The binder covers a mixed surface on a cytidyltransferase-like domain-containing protein, made up of several strands, their neighbouring loops and two helices, with both hydrophobic and charged side chains.

Target sequence: MSKKVVITSGYFNPIHIGHINLIKEAKKLGDFLVVIVNNDEQVKIKNSVNFMPQQERMEIVKALKYADHVFLSVDKDKSVAESLKAVAKLYPGELFFAKGGDRNIDNIPDQEKKVCEEFSIKVISGVGGDKIQSSSWLLNKIKSSS

Starting minibinder, 75 residues: MDPDYRLLSYMQKFRDKARRARDSKDPEEKEIYLAAYRDRRRDFERFARENGLEDEARRIIRILREAGLLGPEQQ

The two are predicted to dock like this:
């Protein structure tokens, strides 16, 4: 029986509890979890502040007990399509792409959708529950209530 | 066919060194990571040989090469 390989992705810039919930719940969907970490170039493309370089973000995700392997994104746009393709080739099995928040097959980038179709990757929505849970969010809410 | 996740772990180690070598701006630091890359490649090949995984190792290397992810061996 083929192992269920779950793939998820994120910037983790910085990591917060919503990311932990995504990763934990994604691991529960299968036998092996590969976490794609968006690279520093992708942070620049989003015009975001890079809170931690990609090497640190990789090491933090590797330290989580739910992430079996961590893959630094090879994509040069805002998608993880090329990373999904590489992971699908390296980790054959029954493949799932776990998406948090309101992301699903209908609203992910077209190039990710095409890779999921090509490699028979099932997109699973709603993984990780409420996206508003985070320590930083709670602390900021407490501070702003003054 | 399920991959050998132990061999994939060795692959991730040499890929980490390749990335660090590529990203290093200091030539001395870069050479340290290149040496580490060569060491982790030998570990991957040795593990494969000792466990009868040579075909799987060749598959992994081919996939990485085709994707431009193999590192300093220059394709």
């Amino acid at each position: 029986m083929s192992k269920k390989v779950v793939i998820t992705s994120g910037y983790f810039n910085p990591i917060h509890i919503g990311h932990i919930n995504l990763i934990k719940e994604a691991k529960k969907l299968g036998d092996f979890l590969v976490v794609i970490v968006n690279n520093d170039e992708q942070v620049k493309i989003k015009n975001s502040v890079n809170f931690m370089p990609q090497q640190e973000r990789m090491e933090i995700v590797k330290a989580l007990k739910y992430a079996d392997h961590v893959f630094l994104s090879v994509d040069k746009d805002k998608s993880v399509a090329e990373s999904l393709k590489a992971v699908a080739k390296l980790y054959p099995g029954e493949l799932f792409f776990a998406k948090g928040g309101d992301r699903n097959i209908d609203n992910i980038p077209d190039q990710e959708k095409k890779v999921c179709e090509e490699f028979s990757i099932k997109v699973i929505s709603g993984v990780g529950g409420d996206k508003i849970q985070s320590s930083s969010w709670l602390l900021n809410k407490i501070k702003s209530s003054s | 066919m399920d991959p050998d996740y132990r061999l994939l772990s060795y692959m991730q180690k040499f890929r980490d060194k390749a990335r660090r070598a590529r990203d290093s701006k200091d030539p001395e630091e870069k050479e340290i990571y290149l040496a580490a890359y060569r060491d982790r490649r030998r570990d991957f090949e040795r593990f494969a040989r000792e466990n009868g995984l040579e075909d799987e190792a060749r598959r992994i290397i081919r996939i990485l090469r085709e994707a431009g992810l193999l590192g300093p061996e220059q394709q």

All structures and outcomes here come from comparing computer predictions of the complex, with nothing measured.

## Trial 1: P3Y

With P3Y, the design is predicted to bind worse than the start. Binder P3, early in helix 1, has no steady contact with the target, and the model cannot place the tyrosine variant reliably. The contacts do not explain the loss.

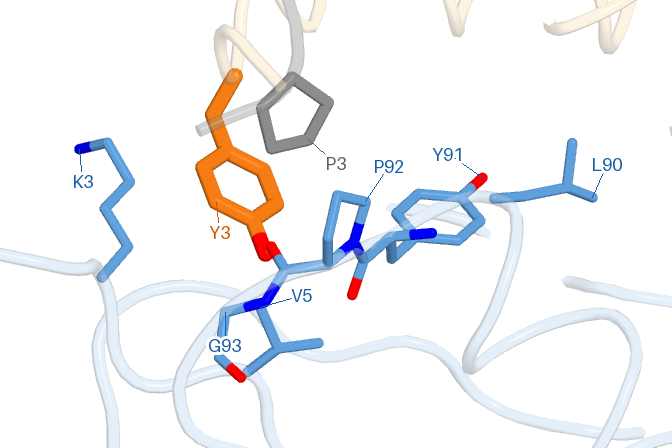
P3Y overlaid on the earlier pose near target K3, Y91 and P92, with the old side chain gray, the new one orange and target residues blue. Throughout, dashed lines are the polar contacts of just the one model drawn; a bond that most other predictions lack is treated as absent in the text.

## Trial 2: M11I

M11I weakens the modelled interaction. Binder M11, in helix 1, rests against target L90, whereas the variant has no dependable binding position. A stiffer, branched side chain may fit here less easily than methionine.

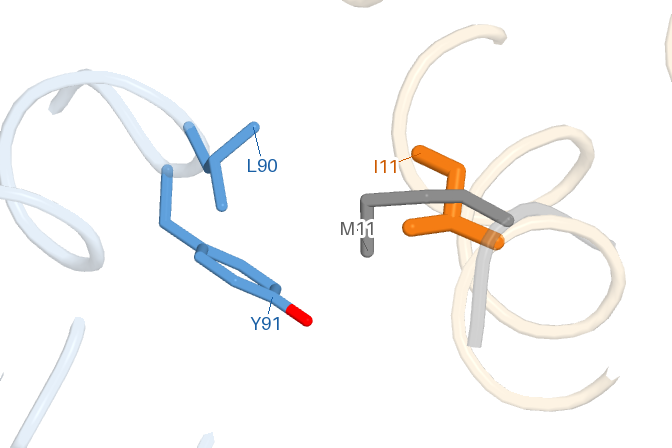
M11I superimposed on the earlier pose, beside target L90 and Y91.

## Trial 3: S9H+I63L+L69I

S9H+I63L+L69I is a poorer predicted binder than the start. Before the swaps, binder S9 in helix 1 hydrogen-bonds to target H69, I63 in helix 3 lies against target K89 and L90, and loop residue L69 meets target V74. The variant's placement is uncertain, and no single swap can be blamed.

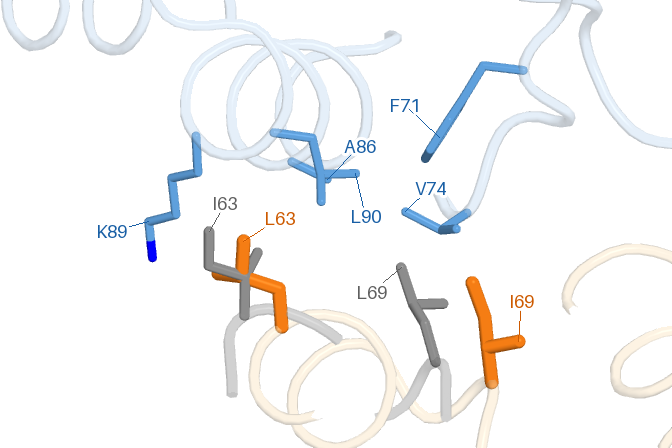
I63L and L69I overlaid on the earlier pose, near target V74, K89 and L90.

## Trial 4: Y5I

The Y5I variant is predicted to bind more weakly. Binder Y5, in helix 1, sits against target K3 and F32, but with isoleucine the model settles on no clear arrangement. This patch may need a flat aromatic ring.

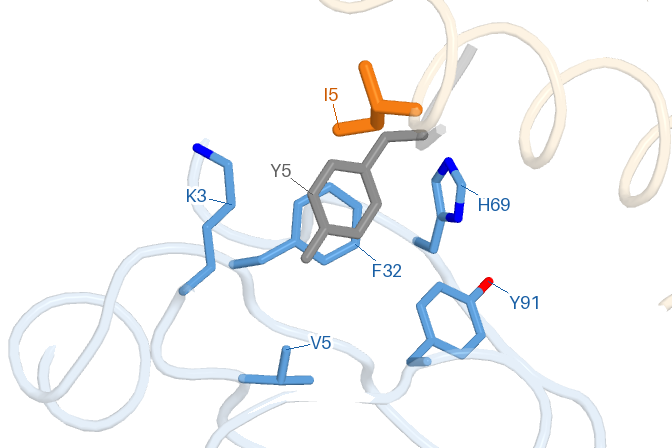
Y5I set on the earlier pose, with target K3, F32 and Y91.

## Trial 5: Y5F

Y5F strengthens the modelled interaction and becomes the current lead. The ring keeps target K3 and F32 and adds V5, Y91 and P92, although binder D2 loses its contact with target K3. Removing the hydroxyl probably lets the ring settle further into this largely hydrophobic patch.

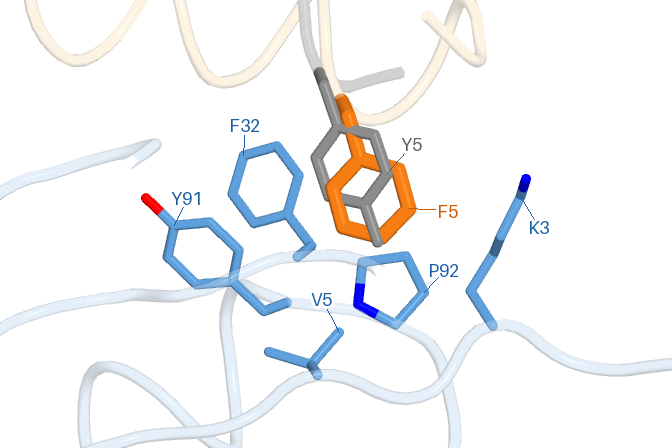
Y5F among target K3, V5, F32, Y91 and P92.

## Trial 6: D4E

Adding D4E gives a better predicted binder, and the swap joins Y5F in the current lead. Binder D4, in helix 1, has no consistent target partner, and E4 only grazes target P92. So slight a contact does not readily explain the gain.

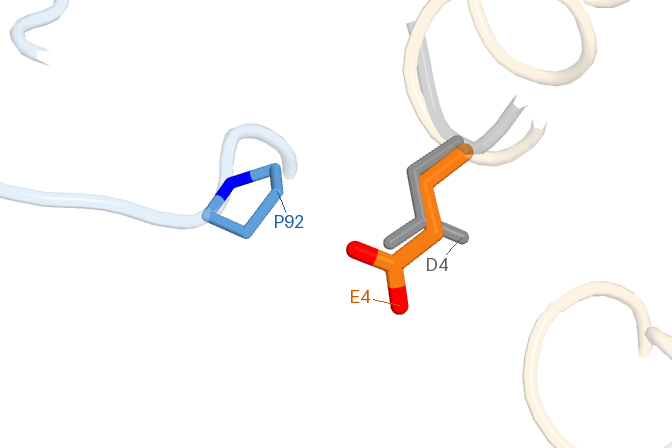
D4E beside target P92.

## Trial 7: M11W

With M11W, the modelled interaction gets much weaker. Tryptophan keeps the contact with target L90 and reaches F71, while binder R15 gains a hydrogen bond to the backbone of target L72. However, binder S9 loses its bond to target H69. The bulky ring may shift helix 1, costing more than the added contacts return.

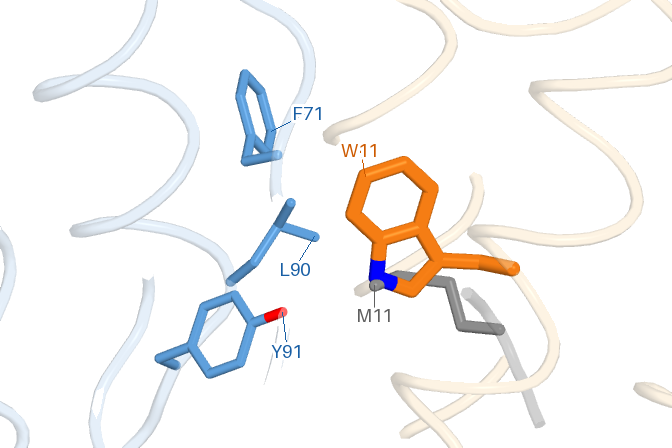
M11W with target F71, L90 and Y91.

## Trial 8: L8F+R59A+I60A

L8F+R59A+I60A is far less likely to bind, by the model. In the current lead, binder L8 in helix 1 contacts target L90 and Y91. From helix 3, R59 hydrogen-bonds to the backbone of target K89 and L90, and I60 leans on L90. The variant cannot be placed with confidence, perhaps because all three swaps disturb the grip around one leucine.

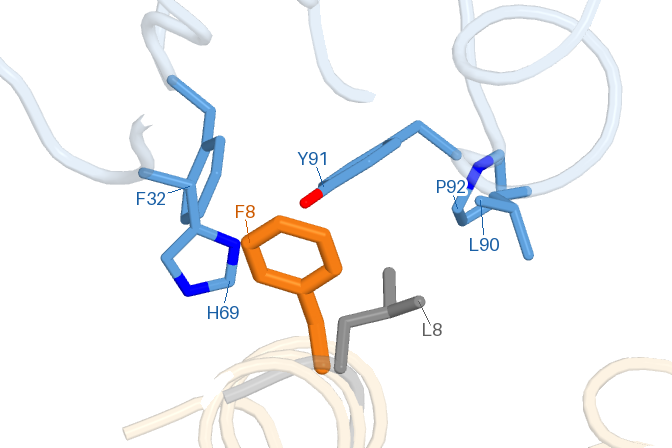
L8F overlaid on the earlier pose, near target H69, L90 and Y91.

## Trial 9: D16R

D16R is predicted to bind worse. Binder D16, in helix 1, forms a salt bridge with target K62 but lies near the negative E59. Arginine reverses this, pairing with E59 while facing the positive K62, and binder R19 is no longer close to K62. Either charge at position 16 thus meets both a partner and a repulsion, and the contacts leave the preference for aspartate unexplained.

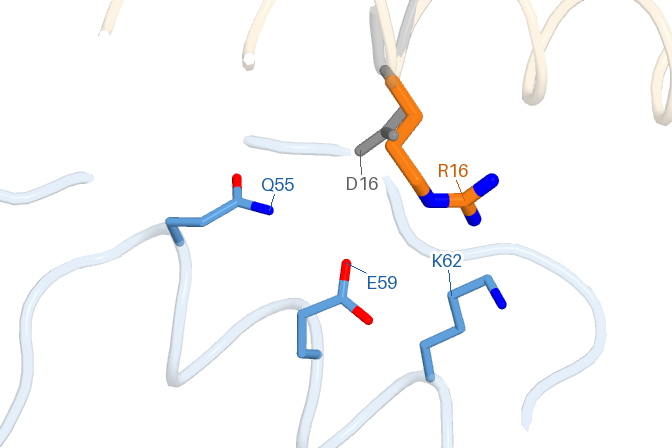
D16R with target Q55, E59 and K62.

## Trial 10: L69Q

L69Q makes a poorer predicted binder. Glutamine still touches target V74, and binder R15 now rests on target F71. A polar amide may be a poor substitute for leucine against a valine, which offers its side chain no hydrogen bond.

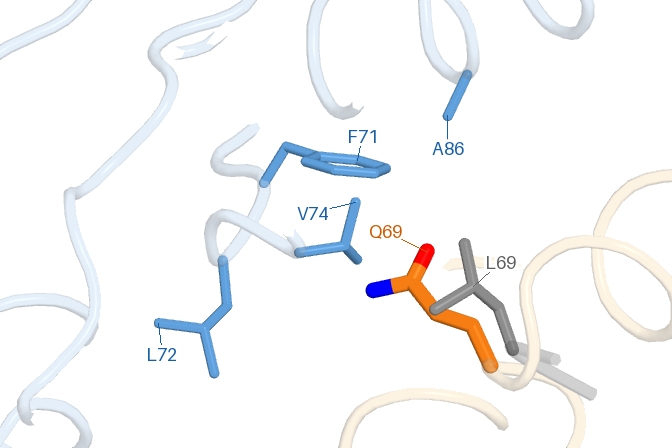
L69Q near target F71, L72 and V74.

## Trial 11: D16N+R59M+L69Y

Predicted binding is much weaker for D16N+R59M+L69Y. The swaps remove the charge that pairs with target K62 and the group that bonds to the backbone of target K89 and L90, and they enlarge the residue facing target V74. No reliable complex emerges, and the three effects cannot be separated.

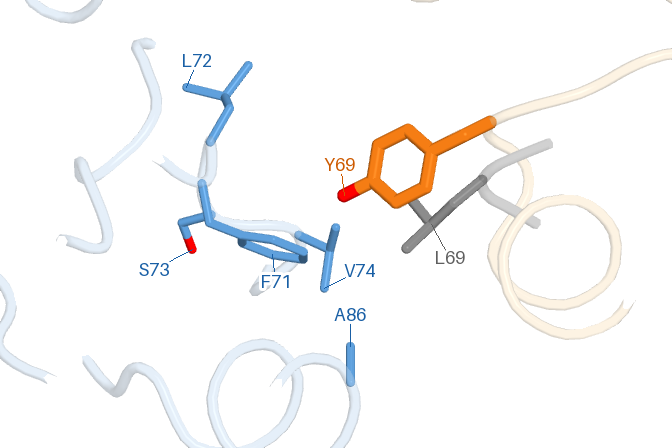
L69Y superimposed on the earlier pose, near target F71, V74 and A86.

## Trial 12: L69F

The L69F variant is predicted to bind far worse. Phenylalanine reaches target F71 as well as V74, but binder M11, R59 and L64 all lose their contacts with target L90. Extra bulk in this loop plausibly levers the binder away from that helix.

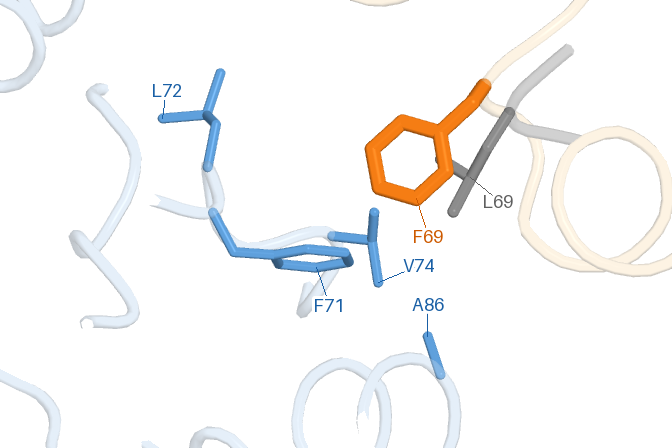
L69F with target F71, V74 and A86.

## Trial 13: L8R

L8R leaves predicted binding about the same, and the current lead keeps leucine. Arginine retains target Y91, adds P92 and trades packing against L90 for a hydrogen bond to its backbone. Binder R59 loses its own bond to that backbone, while binder M11 gains target Y91. The gains and losses appear to cancel.

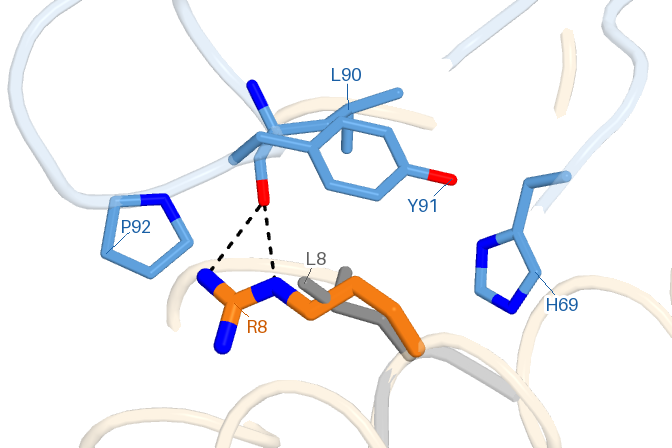
L8R beside target L90, Y91 and P92.

## Trial 14: F5M+R15L+D16E

F5M+R15L+D16E is less likely to bind, by the model. Binder M5 holds target K3 and F32 but gives up V5, Y91 and P92. Further along helix 1, L15 loses arginine's faint contact with target F71, and E16 has the same charged neighbours as aspartate. Elsewhere, binder L69 gains target F71, and R59 loses its bond to target L90. The missing ring is a likely cause, though it is not tested alone here.

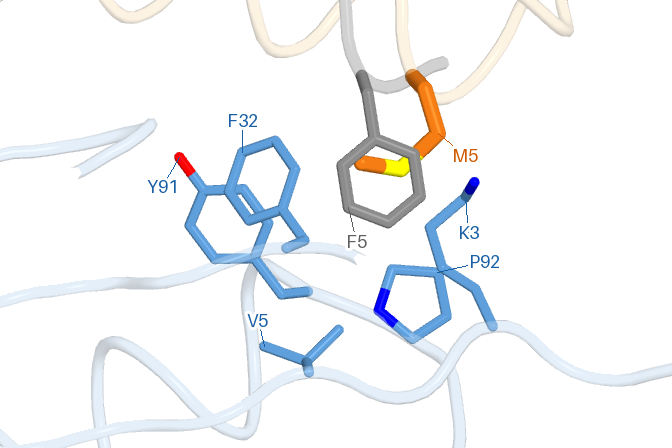
F5M among target K3, V5, F32, Y91 and P92.

## Trial 15: Q12K+R19S+L69A

Q12K+R19S+L69A is predicted to bind more tightly and becomes the current lead. In helix 1, binder K12 stays against target H69 but lacks glutamine's hydrogen bond to Y91. S19 gives up contact with target M58, avoids arginine's repulsion with K62 and hydrogen-bonds to Q55 through both side chain and backbone. A69 only brushes target V74.

Binder R15 now lies against target F71 and L72 and bonds to the L72 backbone. Binder D16 is no longer close to target E59, while M11 and R59 lose target L90. Less repulsion and a better-seated R15 may both help, but this trial cannot divide the credit among the swaps.

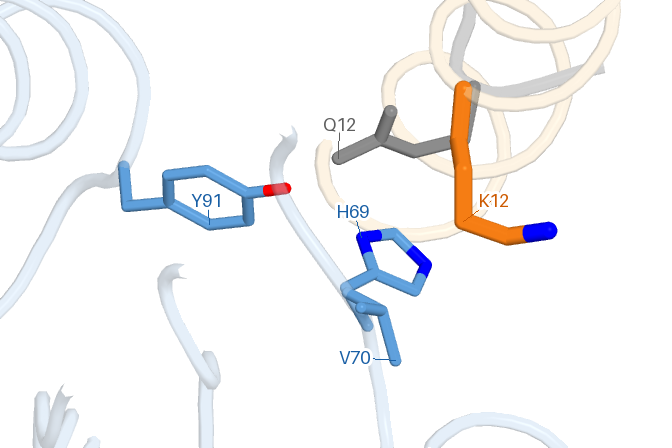
Q12K with target H69, V70 and Y91.

## Trial 16: A69L

Restoring leucine with A69L weakens the modelled interaction. It makes fuller contact with target V74, and binder L64 gains target L90, but binder R15 loses both its packing and its hydrogen bond at target L72. This isolates a benefit of alanine in the current lead, possibly because it leaves room for R15.

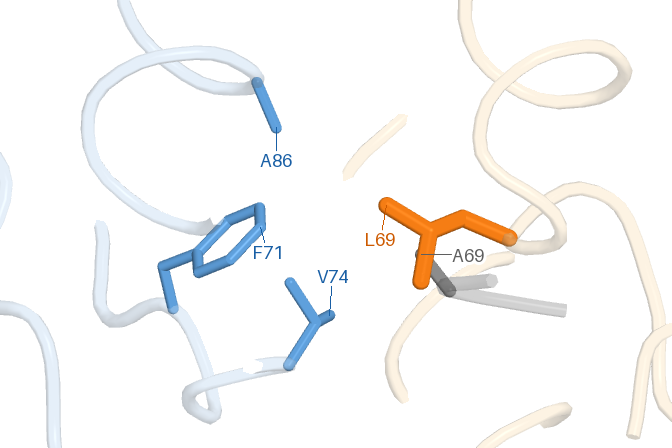
A69L near target F71, V74 and A86.

## Trial 17: F5M+K12L+R59E

F5M+K12L+R59E is a much poorer predicted binder, with no trustworthy placement on the target. It removes the ring in the target's F32 patch, the lysine against target H69 and the arginine bonded to the backbone of target K89. Glutamate's side chain cannot donate that hydrogen bond, but any of the swaps could contribute.

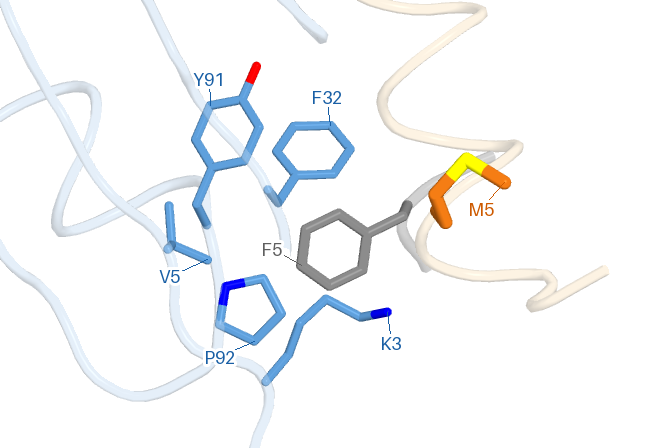
F5M overlaid on the earlier pose, among target V5, F32 and Y91.

The best design overall comes from trial 15. It carries D4E+Y5F+Q12K+R19S+L69A and is predicted to bind far better than the start, with a confidently modelled interface.

Final sequence: MDPEFRLLSYMKKFRDKASRARDSKDPEEKEIYLAAYRDRRRDFERFARENGLEDEARRIIRILREAGALGPEQQ

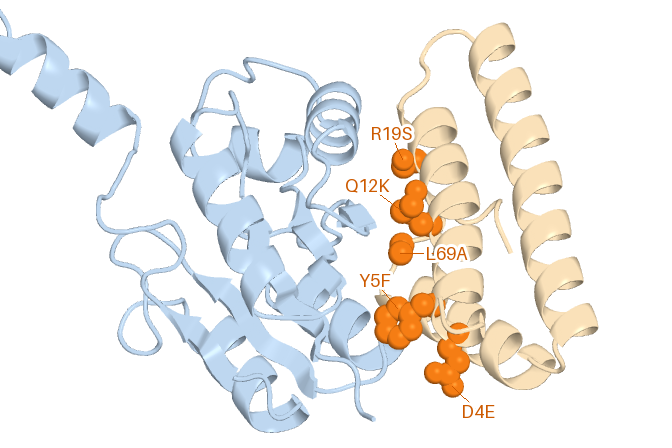
The whole final complex, with the target pale blue, the binder pale orange and side chains that differ from the start as orange spheres.

The predictions favor a binder whose helix 1 carries most of the interface. At its hydrophobic end, they prefer phenylalanine at position 5, against target K3, V5, F32, Y91 and P92. Position 8 accepts leucine or arginine beside target L90 and Y91, glutamate is preferred to aspartate at 4, and methionine to isoleucine or tryptophan at 11. Binder S9 and K12 meet target H69, and R15 engages target F71 and L72.

The other end is polar: binder D16 and R20 pair with target K62 and E59 respectively, S19 bonds to target Q55, and D23 to target Q54 and Q55. From helix 3, binder R59 supplies a hydrogen bond to the target K89 backbone, while hydrophobic I60 and I63 cover target L90. Several of these positions are not varied alone, so their preferences are less certain.

The model favors a small alanine at loop position 69. It disfavors losing the ring or adding a hydroxyl at 5, reversing the charge at 16, and placing large aromatics at 11 or 69, where a new local contact comes with losses elsewhere.